# Fitting a minibinder to a pentapeptide repeat protein

How can a small protein grip a surface where oily and charged groups lie side by side? This site, on a bacterial pentapeptide repeat-containing protein, is made mostly of loops that mix aromatic rings and leucines with lysines and arginines. A binder has to cover the nonpolar patches without burying polar groups that lack a partner.

All structures here are computed, and each change's effect is inferred from a predicted interface, not measured.

Target sequence: MSNKNHLEILKMGAEKWNSWRKENPHETPDFSWANLPEMDLQNYNFKNANLKLAFCKSCNFTNANFENANLYGANFENANCSNANFSGANLEGALIKNAILKNSNLSDCNFRLVNLEGSNLQGADLSGSKKLKIDQISRVSTLYEAKLSERITEKLLAISPHLFRKSNQ

Starting binder sequence: MTKEEADQVREEMEKALEDLAEIFAPVDDEPDSLEITPDKIYREEAKQRAYDIVAGGTEKVHEYEKEQQ

This is the structural model for those sequences.
């Protein structure tokens, strides 16, 4: 279960949270099973944090840092993760349905069993993705300007070329 | 809901993901295929059931914890 002290500091805002992270670089934030819906968490540093099975539906994570975070089974449905850094994160089983991941760094993430349905991956970096299947990535709303492996790109262009086209906005 | 019922929902959510991981373990590194087979249908249905359990469970636990605050 989540750490109560970490939750208290989290609620003090990004500047206080990020200052605490800088002063405590070896502490692993624990937000496992945390109840964090509809929060404004933009610019928060969650590097290496444990968000296993956290409830983060409809959060604003714009510019947040999730580098190497544990997001196993986390609920990010309808979240705004624009420009967020997920590099190296474990997303296994995560619910990312209808999320905004525009210009996010998703490099080297574990996508095993991730629900990406309806998500916006415009400009996202998915290089080095692990366990990413065509039936997951084909269900997104857009991959316009996204970075994918050549193999996945070729397969998607054959079955769903519209994903790579610029939308009406 | 009681604390015990919320704990049971949490256990069901973890179990759903663990069971799904075991179901997909044999095909993790296999190339994608567009062929529709009985095994593929079974796995897709299992995946959808697990997503529903986790999504519904997180909402139930959320409502329980909101009432405790």
């Amino acid at each position: 279960m989540s750490n109560k002290n970490h939750l208290e500091i989290l609620k003090m805002g990004a500047e206080k949270w990020n200052s605490w992270r800088k002063e405590n670089p070896h502490e692993t934030p624990d937000f496992s099973w945390a109840n964090l819906p509809e929060m404004d968490l933009q610019n928060y540093n969650f590097k290496n944090a444990n968000l296993k099975l956290a409830f983060c539906k409809s959060c604003n994570f714009t510019n947040a840092n999730f580098e190497n975070a544990n997001l196993y089974g986390a609920n990010f449905e309808n979240a705004n993760c624009s420009n967020a850094n997920f590099s190296g994160a474990n997303l296994e089983g995560a619910l990312i349905k209808n999320a905004i991941l525009k210009n996010s760094n998703l490099s080297d993430c574990n996508f095993r069993l991730v629900n990406l349905e309806g998500s916006n991956l415009q400009g996202a970096d998915l290089s080095g993705s692990k366990k990413l299947k065509i039936d997951q990535i084909s269900r997104v709303s857009t991959l316009y300007e996204a970075k994918l492996s050549e193999r996945i790109t070729e397969k998607l262009l054959a079955i769903s070329p519209h994903l790579f086209r610029k939308s009406n906005q | 809901m009681t604390k015990e019922e919320a704990d049971q929902v949490r256990e069901e959510m973890e179990k759903a993901l663990e069971d799904l991981a075991e179901i997909f373990a044999p095909v993790d590194d296999e190339p994608d295929s567009l062929e529709i087979t009985p095994d593929k249908i079974y796995r897709e249905e299992a995946k959808q059931r697990a997503y529903d359990i986790v999504a519904g469970g997180t909402e139930k636990v959320h409502e329980y914890e909101k009432e405790q605050q």

The 69-residue binder meets the target with two helices and the loop between them. Each round makes one replacement in the template, the best design so far, and is judged against it.

## Round 1: D28E

How does D28E change affinity for the target?

Result: It probably lowers it, according to the prediction. In the binder's loop, D28 forms salt bridges with target R112 and K131 and a backbone hydrogen bond with K133. With glutamate, the complex cannot be modelled reliably. The charge is unchanged, so charge alone seems insufficient here. The starting design remains the template.

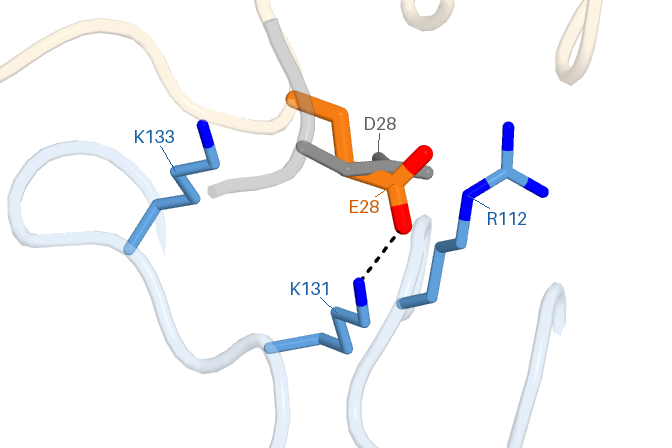
D28E beside target R112, K131 and K133, with the old side chain grey, the new one orange and target residues blue. Dashes in these pictures mark polar contacts in a single prediction; only those that persist from model to model count as bonds in the text.

## Round 2: E14F

Does E14F favour or disfavour binding?

Result: It is predicted to disfavour binding strongly, and is dropped. E14, in the binder's first helix, rests against target W33 and L53 and pairs with K52. Phenylalanine might suit the first two, but cannot form the salt bridge. Lost pairing or added bulk could be responsible, though the new arrangement is too uncertain to tell.

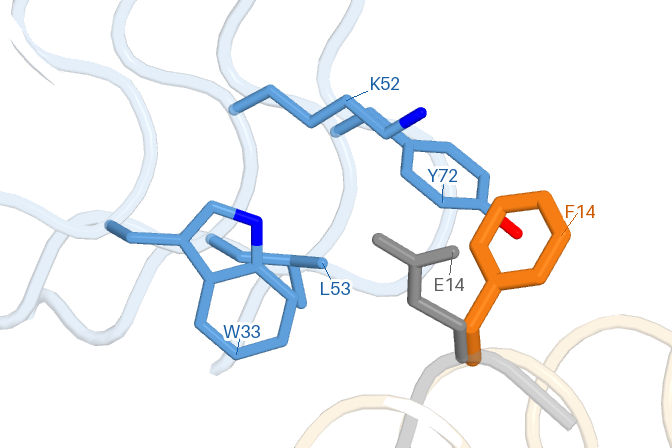
E14F with target W33, K52, L53 and Y72.

## Round 3: D28G

Is binding weaker or stronger after D28G?

Result: Much weaker, as computed, so the template stays. Glycine removes the side chain that reaches target R112 and K131, and no dependable placement of the binder emerges. Losing those contacts while making the loop more flexible is a plausible cause.

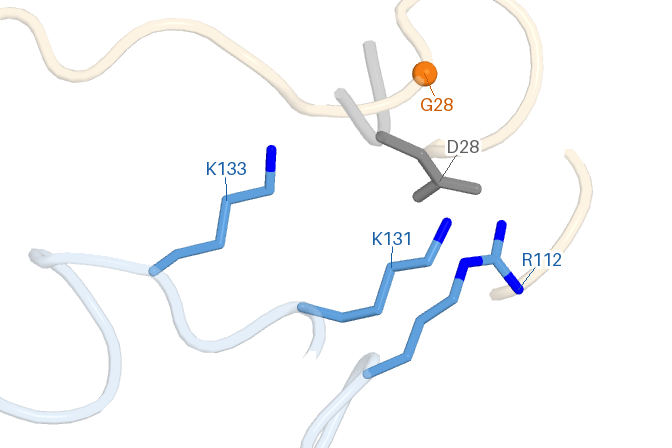
D28G with target R112, K131 and K133.

## Round 4: D28N

If we introduce D28N, should we expect the binder to improve?

Result: No, expect a decline. Asparagine has nearly aspartate's shape, but no charge to pair with target R112 and K131. The binder's placement again becomes uncertain. In the starting design, neither similar shape nor equal charge appears to substitute for this loop aspartate, and D28 stays.

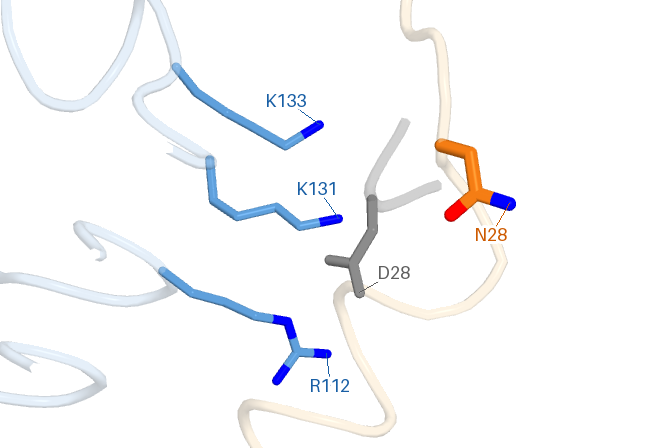
D28N with target R112, K131 and K133.

## Round 5: E45R

Would the binder bind better or worse after E45R?

Result: Far better, by prediction. Position 45, in the binder's second helix, makes no consistent target contact as either glutamate or arginine. Elsewhere, binder V27 loses its backbone hydrogen bond to target K133. The contacts do not explain the gain; the charge reversal may act indirectly, through the binder's own fold. E45R enters the template.

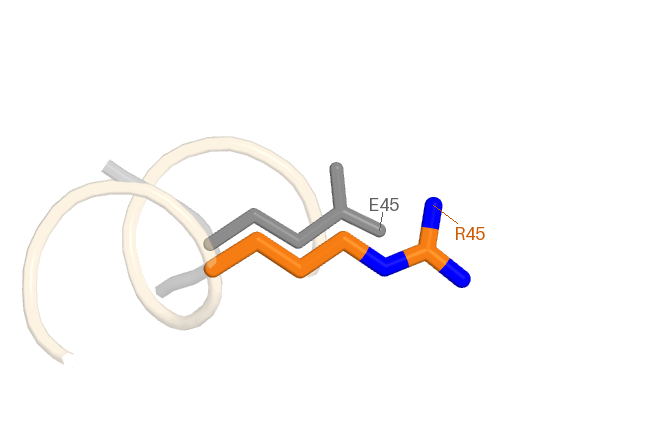
E45R, with no target residue near enough to be drawn.

## Round 6: V61I

How does V61I change affinity for the target?

Result: It probably raises it, in the model. V61, in the second helix, has no lasting contact with the target, whereas isoleucine reaches target W33. Binder E65 also settles against target N35. The extra carbon plausibly helps by covering more of the tryptophan's nonpolar ring. The template now carries E45R+V61I.

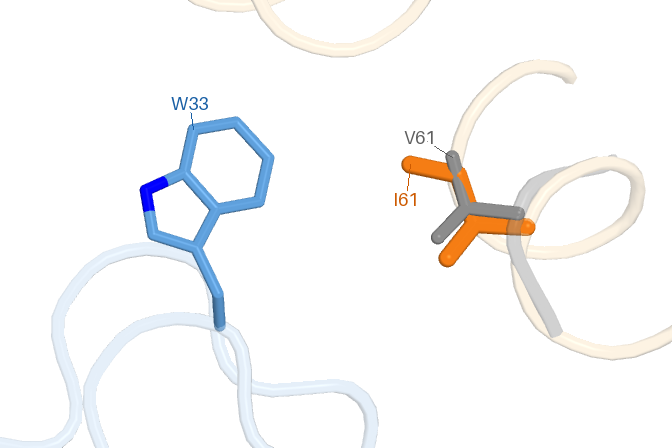
V61I with target W33.

## Round 7: T58N

Does T58N favour or disfavour binding?

Result: It favours predicted binding. T58, in the second helix, lies against target F55 and hydrogen-bonds to N75. Asparagine keeps both interactions and fits more closely against N75. That fit may outweigh the loss of a hydrogen bond from binder Y51 to the backbone of target V114. The template becomes E45R+V61I+T58N.

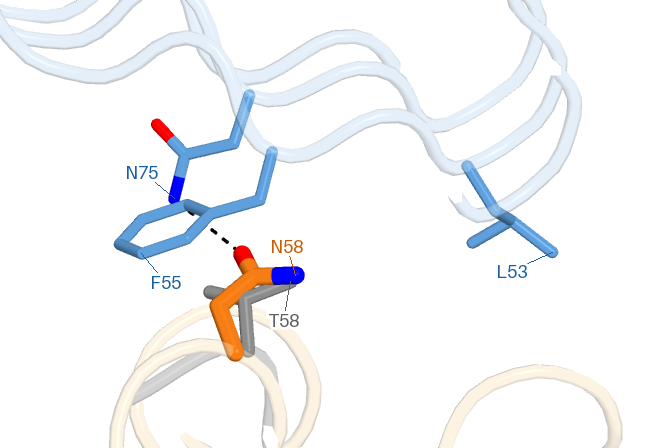
T58N with target L53, F55 and N75.

## Round 8: K47Q

Is binding weaker or stronger after K47Q?

Result: Neither; it is computed to be essentially the same. K47, in the second helix, leans on target L113 and forms a salt bridge with D135. Neutral glutamine only grazes L113, but binder K40 takes over the pairing with D135, which may offset the loss. The template keeps K47.

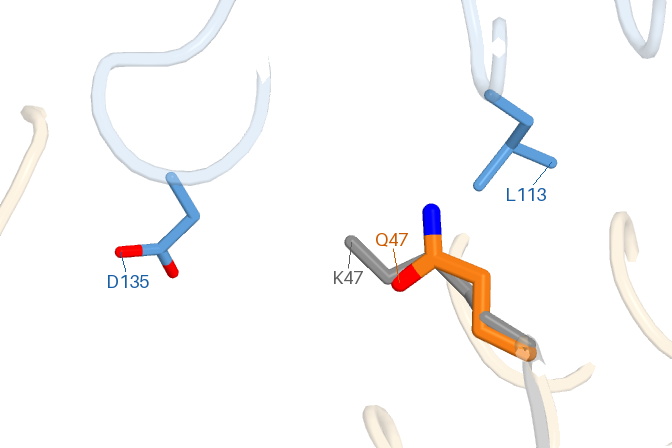
K47Q with target L113 and D135.

## Round 9: E18R

If we introduce E18R, should we expect the binder to improve?

Result: No, expect no meaningful change. At this first-helix position, glutamate and arginine both merely brush target Y72. With so little contact, the sign of the charge seems to matter little, and E18 stays.

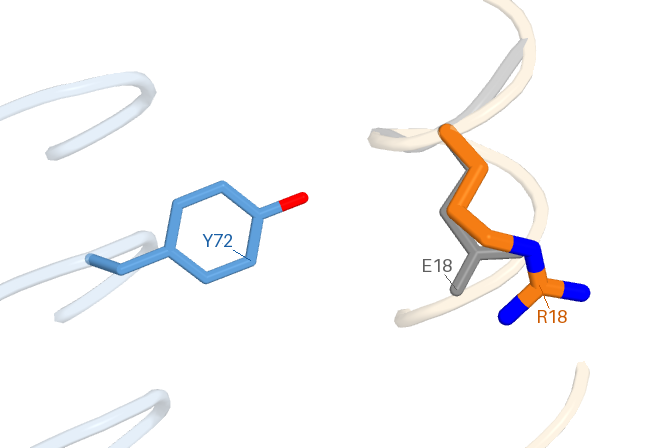
E18R with target Y72.

## Round 10: A25M

Would the binder bind better or worse after A25M?

Result: Neither; predicted binding is similar. A25, at the end of the first helix, has only glancing contact with target R112, and so does methionine. The longer nonpolar side chain apparently finds nothing more to cover, and it is not adopted.

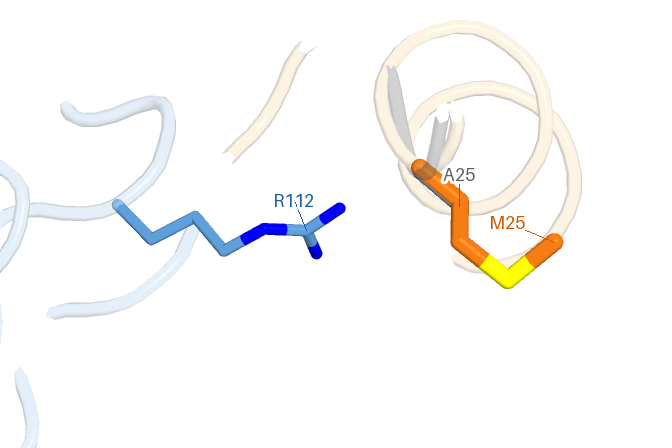
A25M with target R112.

## Round 11: L34D

How does L34D change affinity for the target?

Result: It probably leaves the computed affinity unchanged. L34, in the binder's loop, makes a nonpolar contact with target I159. Aspartate has no regular partner, and binder D32 also stops resting against target K133. These contacts seem to contribute little, but with no gain the template keeps leucine.

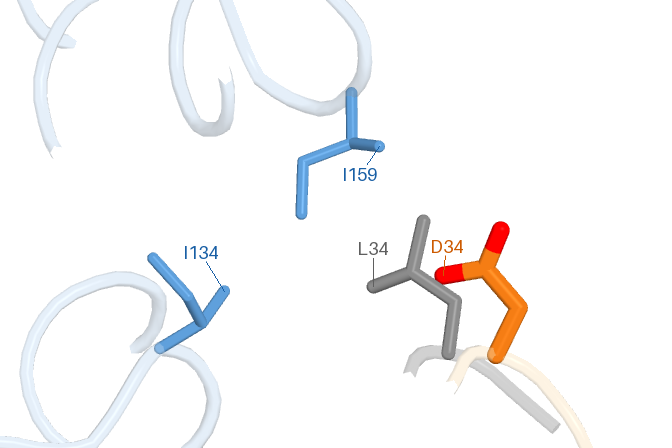
L34D with target I134 and I159.

## Round 12: D28W

Does D28W favour or disfavour binding?

Result: It does neither in the prediction, and is not kept. In the current template, loop residue D28 pairs with target R112 but no longer with K131. Tryptophan gives up that salt bridge and spreads across target R112, L113, K131, K133 and Q136. It keeps the backbone hydrogen bond to K133 and adds a bond to the backbone of K131, while binder D32 trades close packing on K133 for a salt bridge.

Broader contact may compensate for the lost charge. The earlier replacements at 28 were made in a different template, so the comparison with them is indirect.

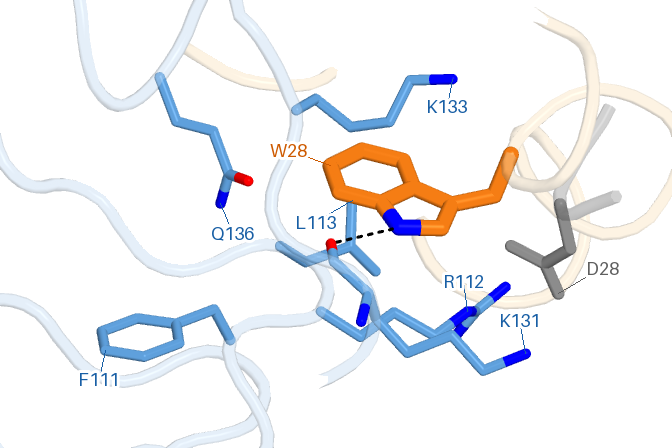
D28W with target F111, R112, L113, K131, K133 and Q136.

## Round 13: D32W

Is binding weaker or stronger after D32W?

Result: Essentially the same, as modelled. D32, in the loop, touches target K133 and I134, hydrogen-bonds to the I134 backbone and pairs with R151. Tryptophan instead lies against target I134 and I159. Binder E30 loses its backbone bond to K133, and binder L34 its contact with I159. Nonpolar contact seems to replace the polar network at about equal value, and D32 stays.

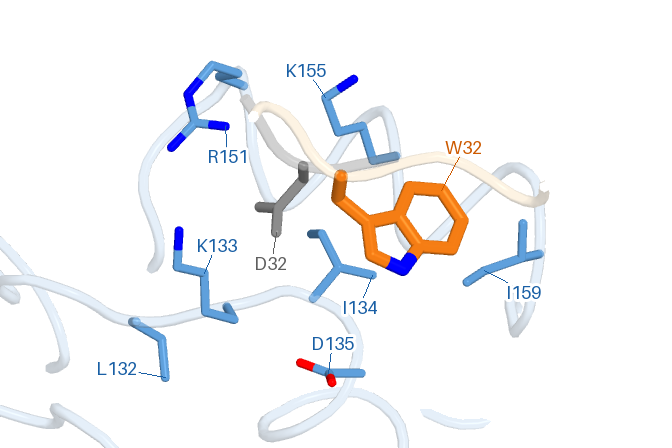
D32W with target residues including K133, I134, R151 and I159.

## Round 14: F24Y

If we introduce F24Y, should we expect the binder to improve?

Result: No, little change is expected. Either ring at this first-helix position sits against target L113, though with tyrosine binder K47 loses its own contact there. The added hydroxyl finds no hydrogen-bond partner on the target, suggesting that the ring supplies the useful contact. F24 is retained.

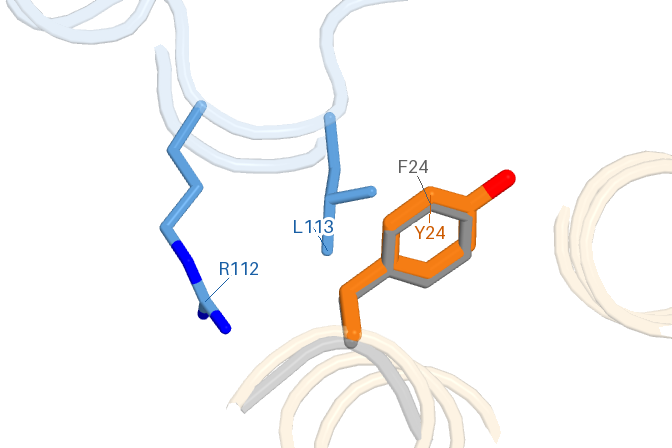
F24Y with target R112 and L113.

## Round 15: V54N

Would the binder bind better or worse after V54N?

Result: Neither; it should be similar, by prediction. V54, in the second helix, nestles against target L95. Polar asparagine only skims target L53, G73 and L95, while binder D32 gains a backbone hydrogen bond to target K155. The valine contact may be minor, or the new bond may balance its loss. The template is unchanged.

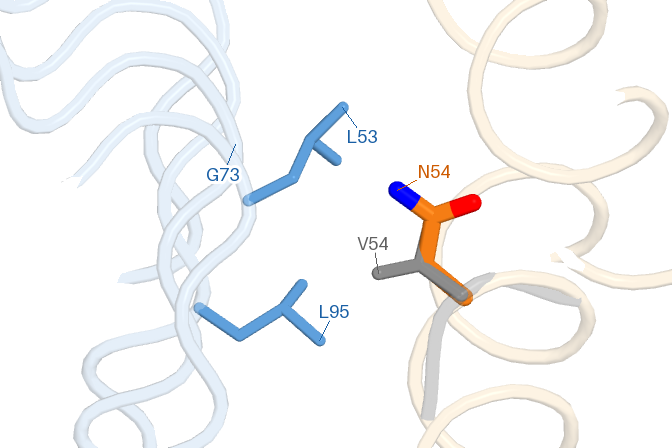
V54N with target L53, G73 and L95.

## Round 16: E65F

How does E65F change affinity for the target?

Result: Predicted affinity probably stays where it is. E65, late in the second helix, touches target N35 and hydrogen-bonds to it. Phenylalanine keeps the contact but cannot make the bond, which may be worth little at this edge of the interface. E65 stays.

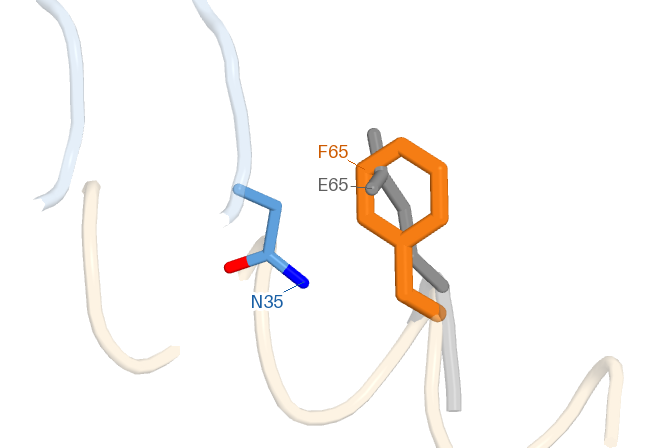
E65F with target N35.

## Round 17: D28Y

Does D28Y favour or disfavour binding?

Result: Neither, as computed, and it is not adopted. Tyrosine in the loop loses aspartate's salt bridge to target R112 and backbone bond to K133. It lies across target R112, L113, K131 and K133 and hydrogen-bonds to the L113 backbone. Binder V27 regains its backbone bond to K133 and binder D32 pairs with that lysine, but binder K47 loses both L113 and D135. As with tryptophan, a broad ring seems to trade evenly with the charge.

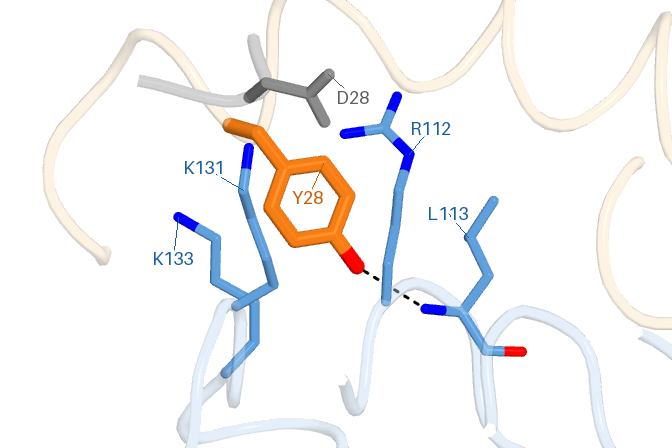
D28Y with target R112, L113, K131 and K133.

## Round 18: E44D

Is binding weaker or stronger after E44D?

Result: Neither; the prediction is essentially the same. E44, in the second helix, pairs with target R139 but sits near the negative D135. The shorter aspartate loses the salt bridge and remains near D135, while binder L34 gains contact with that residue. The bridge appears dispensable, and the template keeps E44.

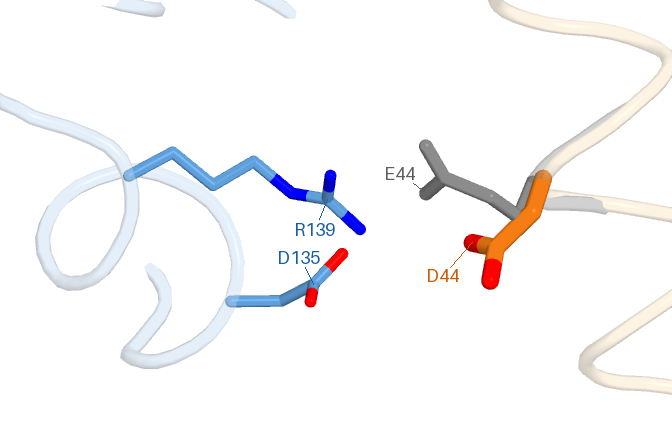
E44D with target D135 and R139.

## The resulting design

The best design is E45R+V61I+T58N. It is predicted to bind far better than the start, with a confidently modelled interface.

Final binder sequence: MTKEEADQVREEMEKALEDLAEIFAPVDDEPDSLEITPDKIYRERAKQRAYDIVAGGNEKIHEYEKEQQ

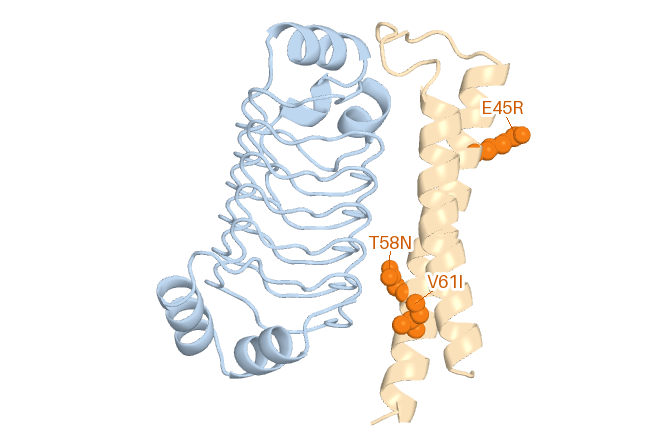
The whole final complex, with the target pale blue, the binder pale orange and side chains that differ from the start as orange spheres.

## What does this target want from a binder?

The predictions favour nonpolar coverage bordered by polar partners. Binder M13, L17, L20 and F24 cover target W33, Y72 and L113, while Y51 lies against target L95 and N115. Binder R10 meets target M1 and W33, E59 pairs with K57, and H62 touches N35, P37 and F55. Of these binder positions only 24 is varied, and it accepts either ring tried.

In the second helix, the predictions prefer asparagine at 58, beside target F55 and N75, and isoleucine at 61, although its contact with target W33 is not a steady feature of the final model. Arginine at 45 gives the largest predicted gain without steady contact, so positions off the interface deserve attention too.

The predictions favour keeping glutamate at 14, opposite target K52, and avoiding phenylalanine there. Position 28 suits aspartate facing target R112, or, in the later template, a large aromatic ring. Glutamate, asparagine and especially glycine there all lower predicted binding in the starting design. The replacements tried at 18, 25, 32, 34, 44, 47, 54 and 65 are tolerated without gain, so added bulk or a new contact does not by itself promise tighter predicted binding.